The target is 4a-hydroxytetrahydrobiopterin dehydratase from Planctomycetota, in a sequence that may be one domain of the protein.

Target sequence: MTERKRCKPCEGGVPKLTPAEAVEQGKETPLWEIDDESLAITRTFKCNRFTDAVELINKIAEIAEDQGHHPDLHLTGYRNLKVLLTTHAISGLSENDFIVAGDIDRVCGS

The binder is a nanobody, numbered sequentially along the chain shown, and its starting sequence was: DVQLQASGGGSVQAGGSLRLSCVASQNIFSKDDSGWYRQVPGSQRERVALINVKFQTTAGSVEGRFTISRDNAKNSIYLQMNNLKPEDSAVYYCRADKRHEYWGQGTQVTVSS

Predicted starting complex, target first:
Amino acid sequence: MTERKRCKPCEGGVPKLTPAEAVEQGKETPLWEIDDESLAITRTFKCNRFTDAVELINKIAEIAEDQGHHPDLHLTGYRNLKVLLTTHAISGLSENDFIVAGDIDRVCGS
Amino acid sequence: DVQLQASGGGSVQAGGSLRLSCVASQNIFSKDDSGWYRQVPGSQRERVALINVKFQTTAGSVEGRFTISRDNAKNSIYLQMNNLKPEDSAVYYCRADKRHEYWGQGTQVTVSS
């Protein structure tokens, strides 16, 4: 079982992950897709019901508040949830994005 | 004791489709996480798809091409694989009940260019 990591404040002076670094980090979260420019990661869920999607959103919200790092949440078609993680302060990916992705995976795929 | 039987593998040309099936000896897919994994020799098994009572999801590398589904009346889960690529070649395993790690025997998928 992977040890849970804690997000750290990411100030604008810290460089974003390179594509190679993002791929390496993504090995621990293989269900997340790294975008073509390595600036964001996404994961999609096709939920059975609208209330299942809302419940998943609430679980993700708890993770995000606890870590202090928040994804974009896109609920469309009443049951399709797309979760997008990026670090706005550096206009790209940071370790925090992968930490939150891992927390989401543990709640959703455990 | 639960037994899982995976089937449906085979050889196919790139762009083709296959449907894998996993049948359980008992009703175990209806309540707990279930899924498909794949393994290339010398590598660790990687998760390909997950289904539970609330949602289904697939790995980013196969999103839009692979679909997991469940038929509780037949104690079965399925993996529909479309637009297959040579990098999808692997032994595919089904899994049930995360806590007990029930694994099916693998079924070989070979995709030729």

Structures and outcomes alike were computed, by modelling each interface and scoring the model; nothing here was measured.

The first variant carried two substitutions in CDR2, K54R and A59P. It was disfavored by the calculation by a wide margin, and the incumbent stayed. In the starting design, the binder's K54 paired backbone to backbone with the target's N48, lay against D52 and formed a salt bridge with E55, though the target's K59 put a like charge nearby. The binder's small A59 rested on the target's L31. With both residues changed, neither could be placed with confidence. Arginine keeps the positive charge, so proline's rigidity may have been the larger problem, but the pair cannot be separated.

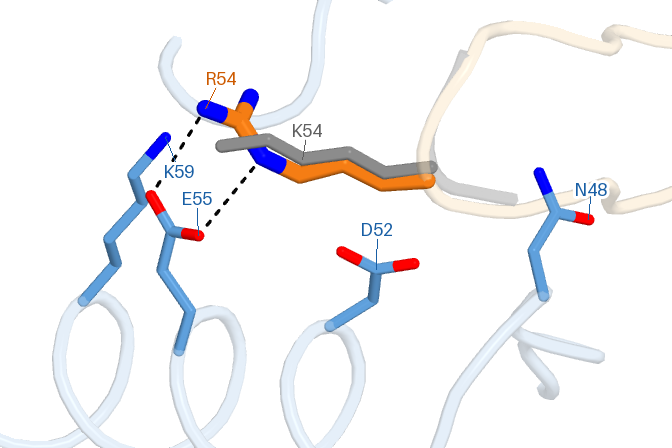
K54R, with the old side chain in gray, the new one in orange and the target's N48, D52, E55 and K59 in blue. Each close-up shows one of several predicted models, with close polar atoms joined by dashes; only those that persist from model to model count as bonds in the text.

The next variant combined V53N and T57Y, again in CDR2. It scored far below the incumbent, which was kept. V53 had met the target's N48 through its own backbone, while the side chain of T57 hydrogen-bonded to the backbone of the target's T44 and touched F45, both on a strand. Neither new residue settled into a reliable position. Tyrosine is much bulkier than threonine, which may have counted against it, but V53N could also share the blame.

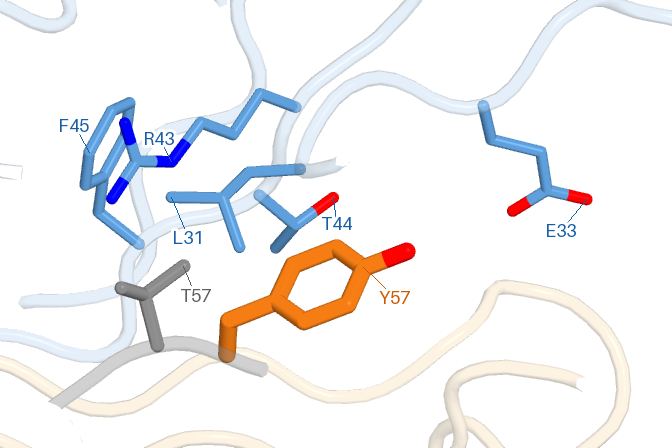
T57Y beside the target's L31, E33, R43, T44 and F45.

T57L then tested position 57 alone. This variant underperformed the incumbent in silico by a wide margin, and the incumbent was retained. Leucine is close to threonine in size but has no polar group on its side chain, so it could not replace the hydrogen bond to the backbone of the target's T44. That loss probably mattered, although the model gave no trustworthy placement for L57 from which to confirm it.

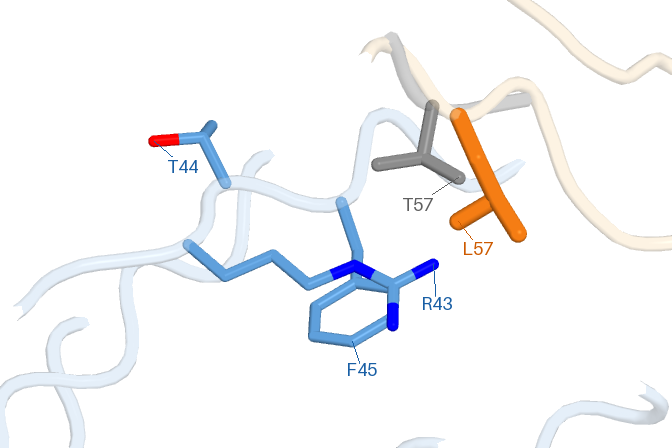
T57L beside the target's R43, T44 and F45.

Q56I changed the neighboring CDR2 residue. The variant scored plainly below the incumbent and was not carried forward. Q56 had paired with the target's strand residue K46, backbone to backbone. Such pairing does not depend directly on the side chain, so the contact alone does not explain the drop. The position of I56 was itself uncertain.

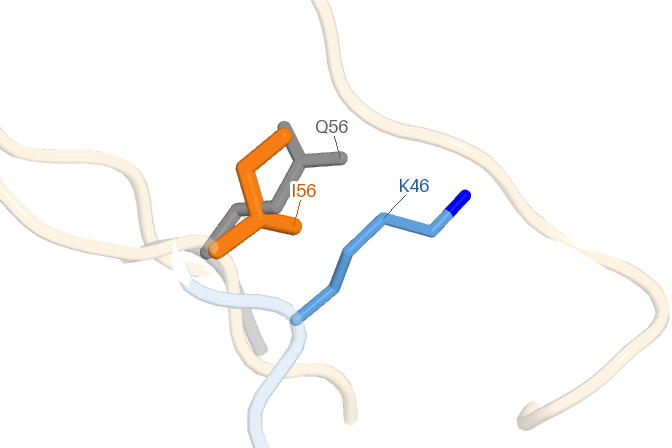
Q56I beside the target's K46.

The following variant joined D33T in CDR1 to V53D in CDR2. It was plainly favored by the calculation and became the new incumbent. D33 had made only slight contact with the target's C108 and G109, and T33 kept a slight contact with G109. D53 preserved the backbone hydrogen bond to the target's N48. Elsewhere, the binder's L50 now touched the target's S110, Q56 lay against K46, and K54 was no longer close to the like-charged K59. Easing that repulsion may have helped, but the gain belongs to the pair, not to either substitution.

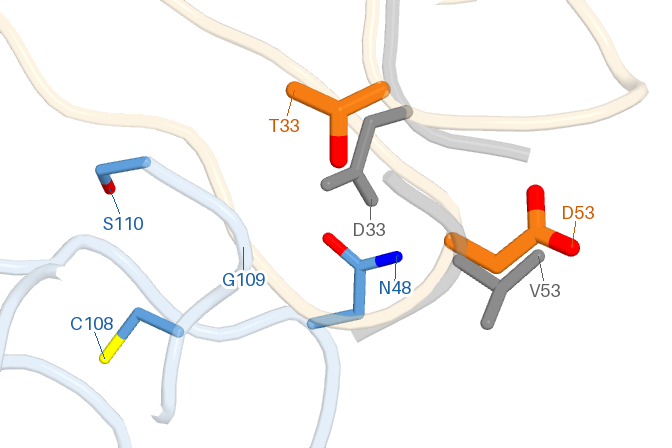
V53D and D33T beside the target's N48, C108, G109 and S110.

N52T came next, a change from one polar CDR2 residue to another. The variant scored level with the incumbent, which was left in place. N52 had grazed the target's N48 and C108; T52 grazed only N48. The binder's T57 gained a contact with the target's R43, but that brought no predicted advantage. A position with such light contact may simply have little influence.

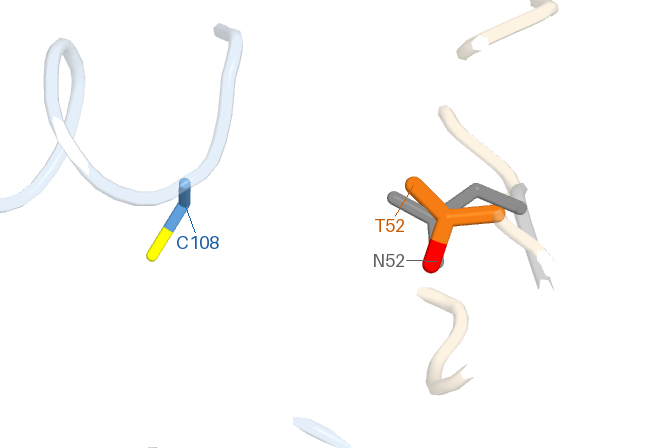
N52T beside the target's C108.

F55W enlarged an aromatic side chain in CDR2. The variant plainly outperformed the incumbent in silico and replaced it. F55 had lain against the target's F45, C47 and C108; W55 kept F45 and C47 and exchanged C108 for L56. The binder's K98, in CDR3, lost its contacts with G109, including a hydrogen bond to that residue's backbone. Tryptophan's larger aromatic surface probably suited this largely nonpolar patch well enough to outweigh the loss.

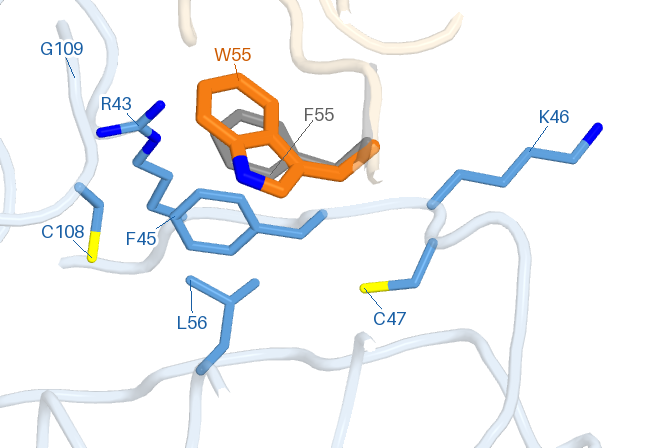
F55W beside the target's R43, F45, K46, C47, L56, C108 and G109.

T33N returned to CDR1. The variant scored about level with the incumbent, so nothing was carried forward. Where T33 had only skimmed the target's G109, the side chain of N33 hydrogen-bonded to the backbones of C108 and G109, and the binder's T57 regained contact with F45. These additions looked useful, yet the calculation gave them no net value. The contacts do not show what offset them.

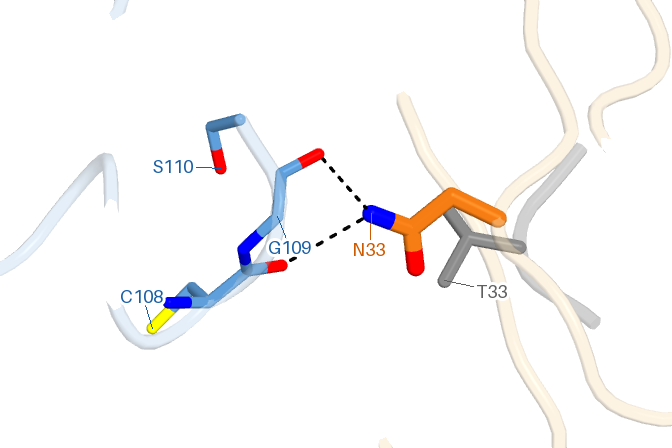
T33N beside the target's C108, G109 and S110.

D97F put an aromatic residue in place of an acid in CDR3. The variant scored plainly below the incumbent, which remained. Neither D97 nor F97 had a lasting contact with the target. The one recorded change was elsewhere: the binder's L50 no longer touched the target's S110. That is thin evidence, and the cause stays open.

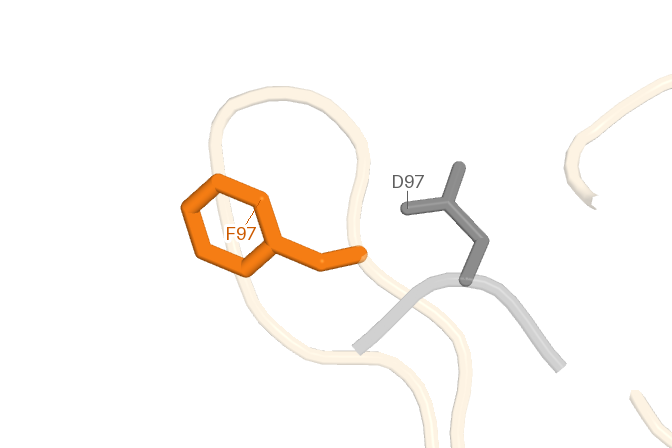
D97F, with no target residue close enough to be drawn.

The next variant paired W55Y with T57V in CDR2. It was disfavored by a wide margin, and the incumbent held. W55 had covered the target's F45, C47 and L56, while the side chain of T57 hydrogen-bonded to R43 and to the backbone of T44. Neither replacement was placed convincingly. Valine cannot make hydrogen bonds through its side chain, a likely cost, but the pair does not reveal how Y55 would have fared alone.

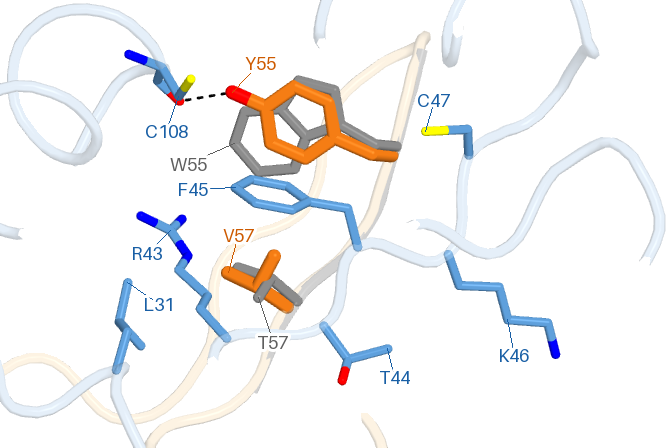
W55Y and T57V beside the target's L31, R43, T44, F45, K46, C47 and C108.

D53G removed the acidic side chain that had entered CDR2 earlier. The variant plainly underperformed the incumbent in silico and was set aside. G53 still made the backbone hydrogen bond to the target's N48, so the loss cannot be traced to that contact. Glycine's greater flexibility may have made the loop less settled, though the contacts do not show this directly.

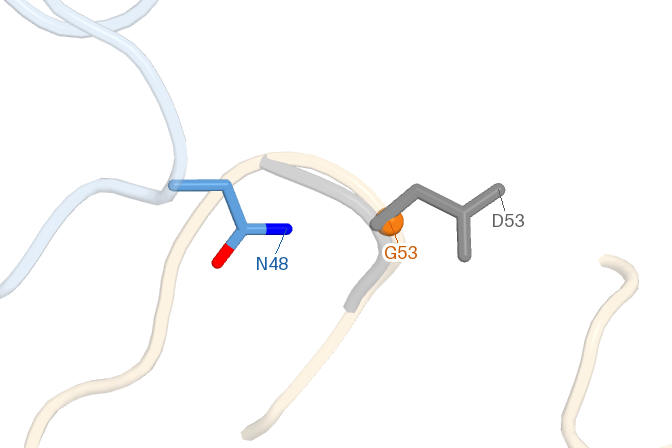
D53G beside the target's N48.

A59Y tested a large side chain at the end of CDR2. The variant scored far below the incumbent, which was kept. A59 had rested on the target's L31, and Y59 found no dependable position there. Because this was a single substitution, the penalty belongs to it. The likeliest reason is bulk, with tyrosine too large for a space that alanine filled.

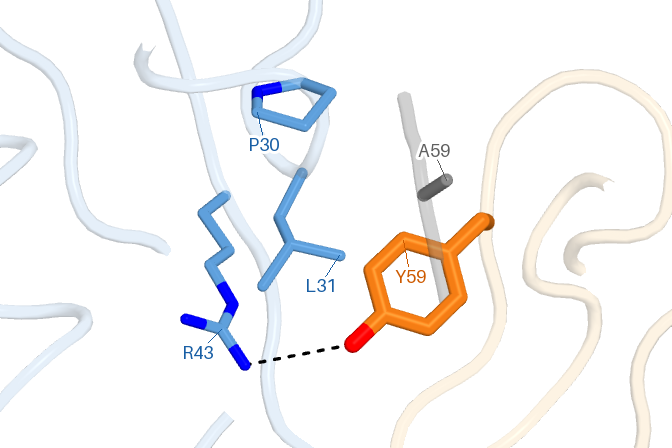
A59Y beside the target's P30, L31 and R43.

T57V was then tried alone. The variant was strongly disfavored by the calculation, and the incumbent did not change. Valine nearly matches threonine in size, but its side chain could not maintain the hydrogen bonds to the target's R43 and to the backbone of T44. Lost polarity is the natural inference. This substitution was therefore damaging without W55Y, which leaves the effect of Y55 unresolved.

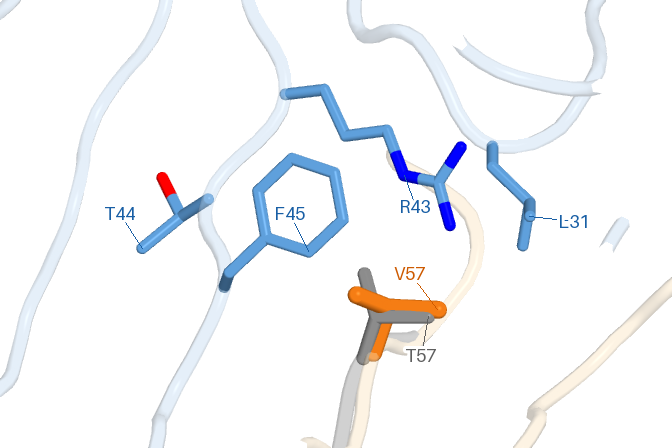
T57V beside the target's L31, R43, T44 and F45.

T57N offered a polar side chain at the same position. The variant scored far below the incumbent and was not adopted. N57 kept both hydrogen bonds, to R43 and to the backbone of T44, and also lay against R43. Meanwhile, the binder's A59 lost the target's L31, and E63, in the framework, lost its hydrogen bond to T44. Polarity at position 57 was evidently not enough, and the preserved bonds do not explain so large a drop.

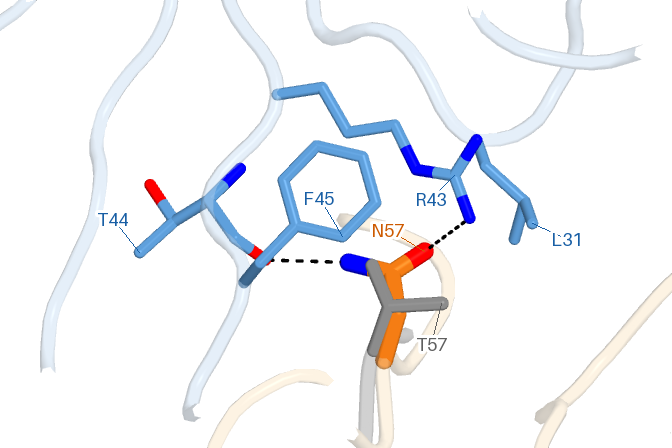
T57N beside the target's L31, R43, T44 and F45.

The next variant joined T33Y in CDR1 to K98N in CDR3. It underperformed the incumbent by a wide margin in silico, so neither substitution was kept. Y33 rested more fully on the target's G109 than T33 had, but N98 lost the light contact that K98 had made with G109 and S110. The binder's L50 also came away from S110. One gain stood against two losses, and the separate effects remain unknown.

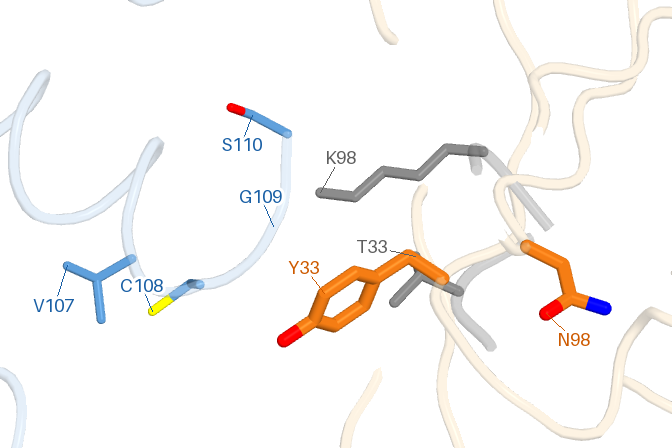
T33Y and K98N beside the target's V107, C108, G109 and S110.

L50D and T58K were combined in the following CDR2 variant. It was disfavored by a wide margin, and the incumbent stayed. L50 had lain against the target's S110, whereas D50 only brushed L31 and R43. K58, like T58, made slight contact with L31. The binder's T57 gained F45 and K98 gained G109, while A59 lost L31 and E63 lost T44. Exchanging a nonpolar residue for a charged one beside L31 may have been costly, but T58K was changed too.

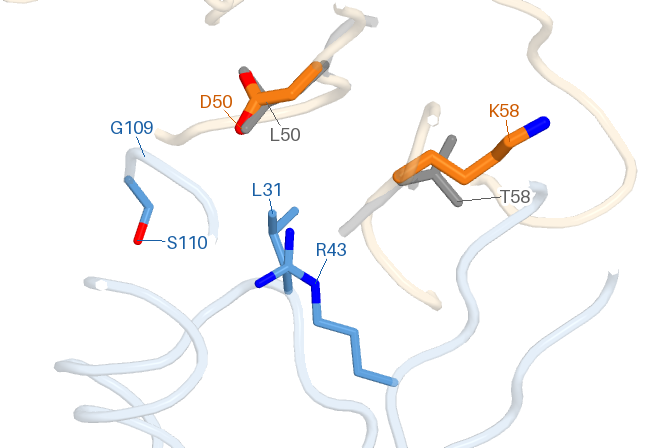
L50D and T58K beside the target's L31, R43, G109 and S110.

T57D introduced an acid at position 57. The variant was plainly favored by the calculation and became the new incumbent. D57 exchanged the hydrogen bonds of T57 for a salt bridge with the target's R43, and the whole binding pose shifted. The side chain of T33 now hydrogen-bonded to the backbone of G109, that of R47 to the backbone of L31, and K54 added a salt bridge with D52. Contacts from L50 to S110, A59 to L31 and E63 to T44 were lost. The last two had also vanished with T57N, so their loss alone does not condemn a variant. Opposite charges meeting at R43 offer the likeliest reason for the gain.

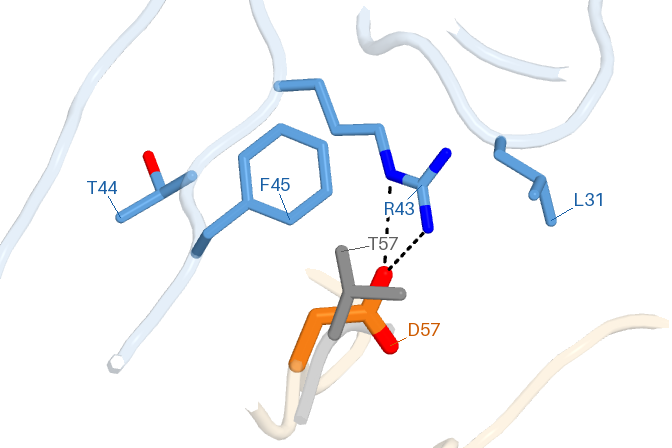
T57D beside the target's L31, R43, T44 and F45.

T33N was tried again in this shifted pose. The variant scored about level with the incumbent, which was retained. N33 hydrogen-bonded to the backbones of the target's C108 and G109, and the side chains of the binder's Y37 and R95 reached the backbone of S110. In exchange, L50 moved from L31 to S110, W55 lost its hydrogen bond to the backbone of C108, and Q56 lost contact with K46. Gains and losses may roughly have cancelled.

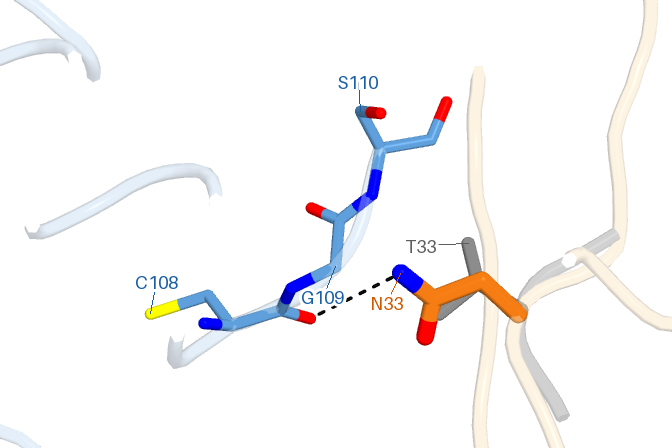
T33N beside the target's C108, G109 and S110.

The last variant combined D57E and A59I. It scored far below the incumbent, which therefore stood. E57 kept the salt bridge with the target's R43, and I59, like A59, only skimmed E33. The binder's T33 lost its hydrogen bond to the backbone of G109. Isoleucine's extra bulk may have hurt, as tyrosine's seemed to, but the longer acid cannot be ruled out.

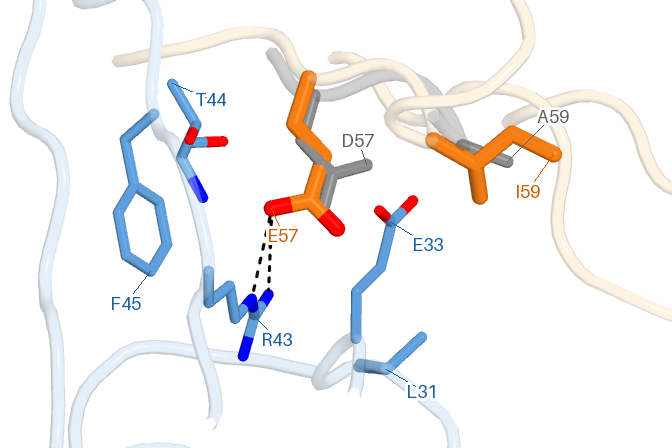
D57E and A59I beside the target's L31, E33, R43, T44 and F45.

The overall best was thus the variant carrying D33T, V53D, F55W and T57D, which scored far above the starting design: DVQLQASGGGSVQAGGSLRLSCVASQNIFSKDTSGWYRQVPGSQRERVALINDKWQDTAGSVEGRFTISRDNAKNSIYLQMNNLKPEDSAVYYCRADKRHEYWGQGTQVTVSS

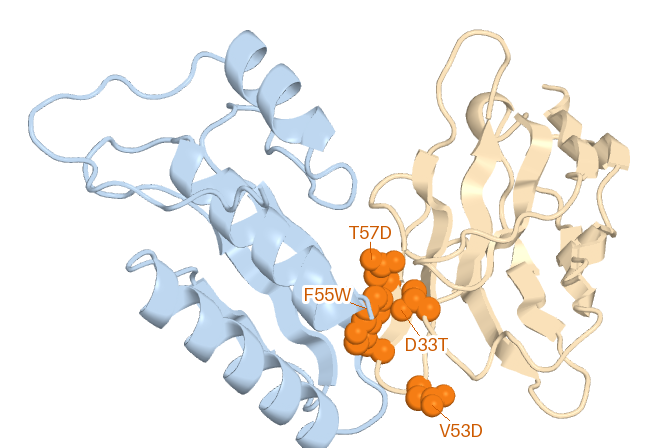
The whole final complex, with the target in pale blue, the binder in pale orange and the side chains that differ from the start as orange spheres.

The predictions favor a binder whose CDR2 carries most of the interface. Position 55 wants a large aromatic side chain against the target's F45 and C47; W outscored F, while Y was never judged alone. Position 57 is the most exacting. D, facing R43, was best and T was workable, but L, V and N each failed alone, so neither matching size nor keeping hydrogen bonds was sufficient. E was tested only alongside A59I.

Position 59 should stay small: Y failed alone, and P and I failed in company. At 53, D is preferred to G, although its advantage over V was seen only together with D33T. Q is preferred to I at 56, where backbone pairing with K46 persists. K54 is worth keeping for its salt bridges with D52 and E55, and L50 for its contact with L31, though both were challenged only in paired variants.

Outside CDR2, position 33 accepts T or N about equally, and R47 supports the interface through L31. D97 is better left alone, for reasons the contacts do not reveal. Above all, the predictions advise against bulk at 59 and nonpolar side chains at 57, and against judging a variant by its number of contacts alone.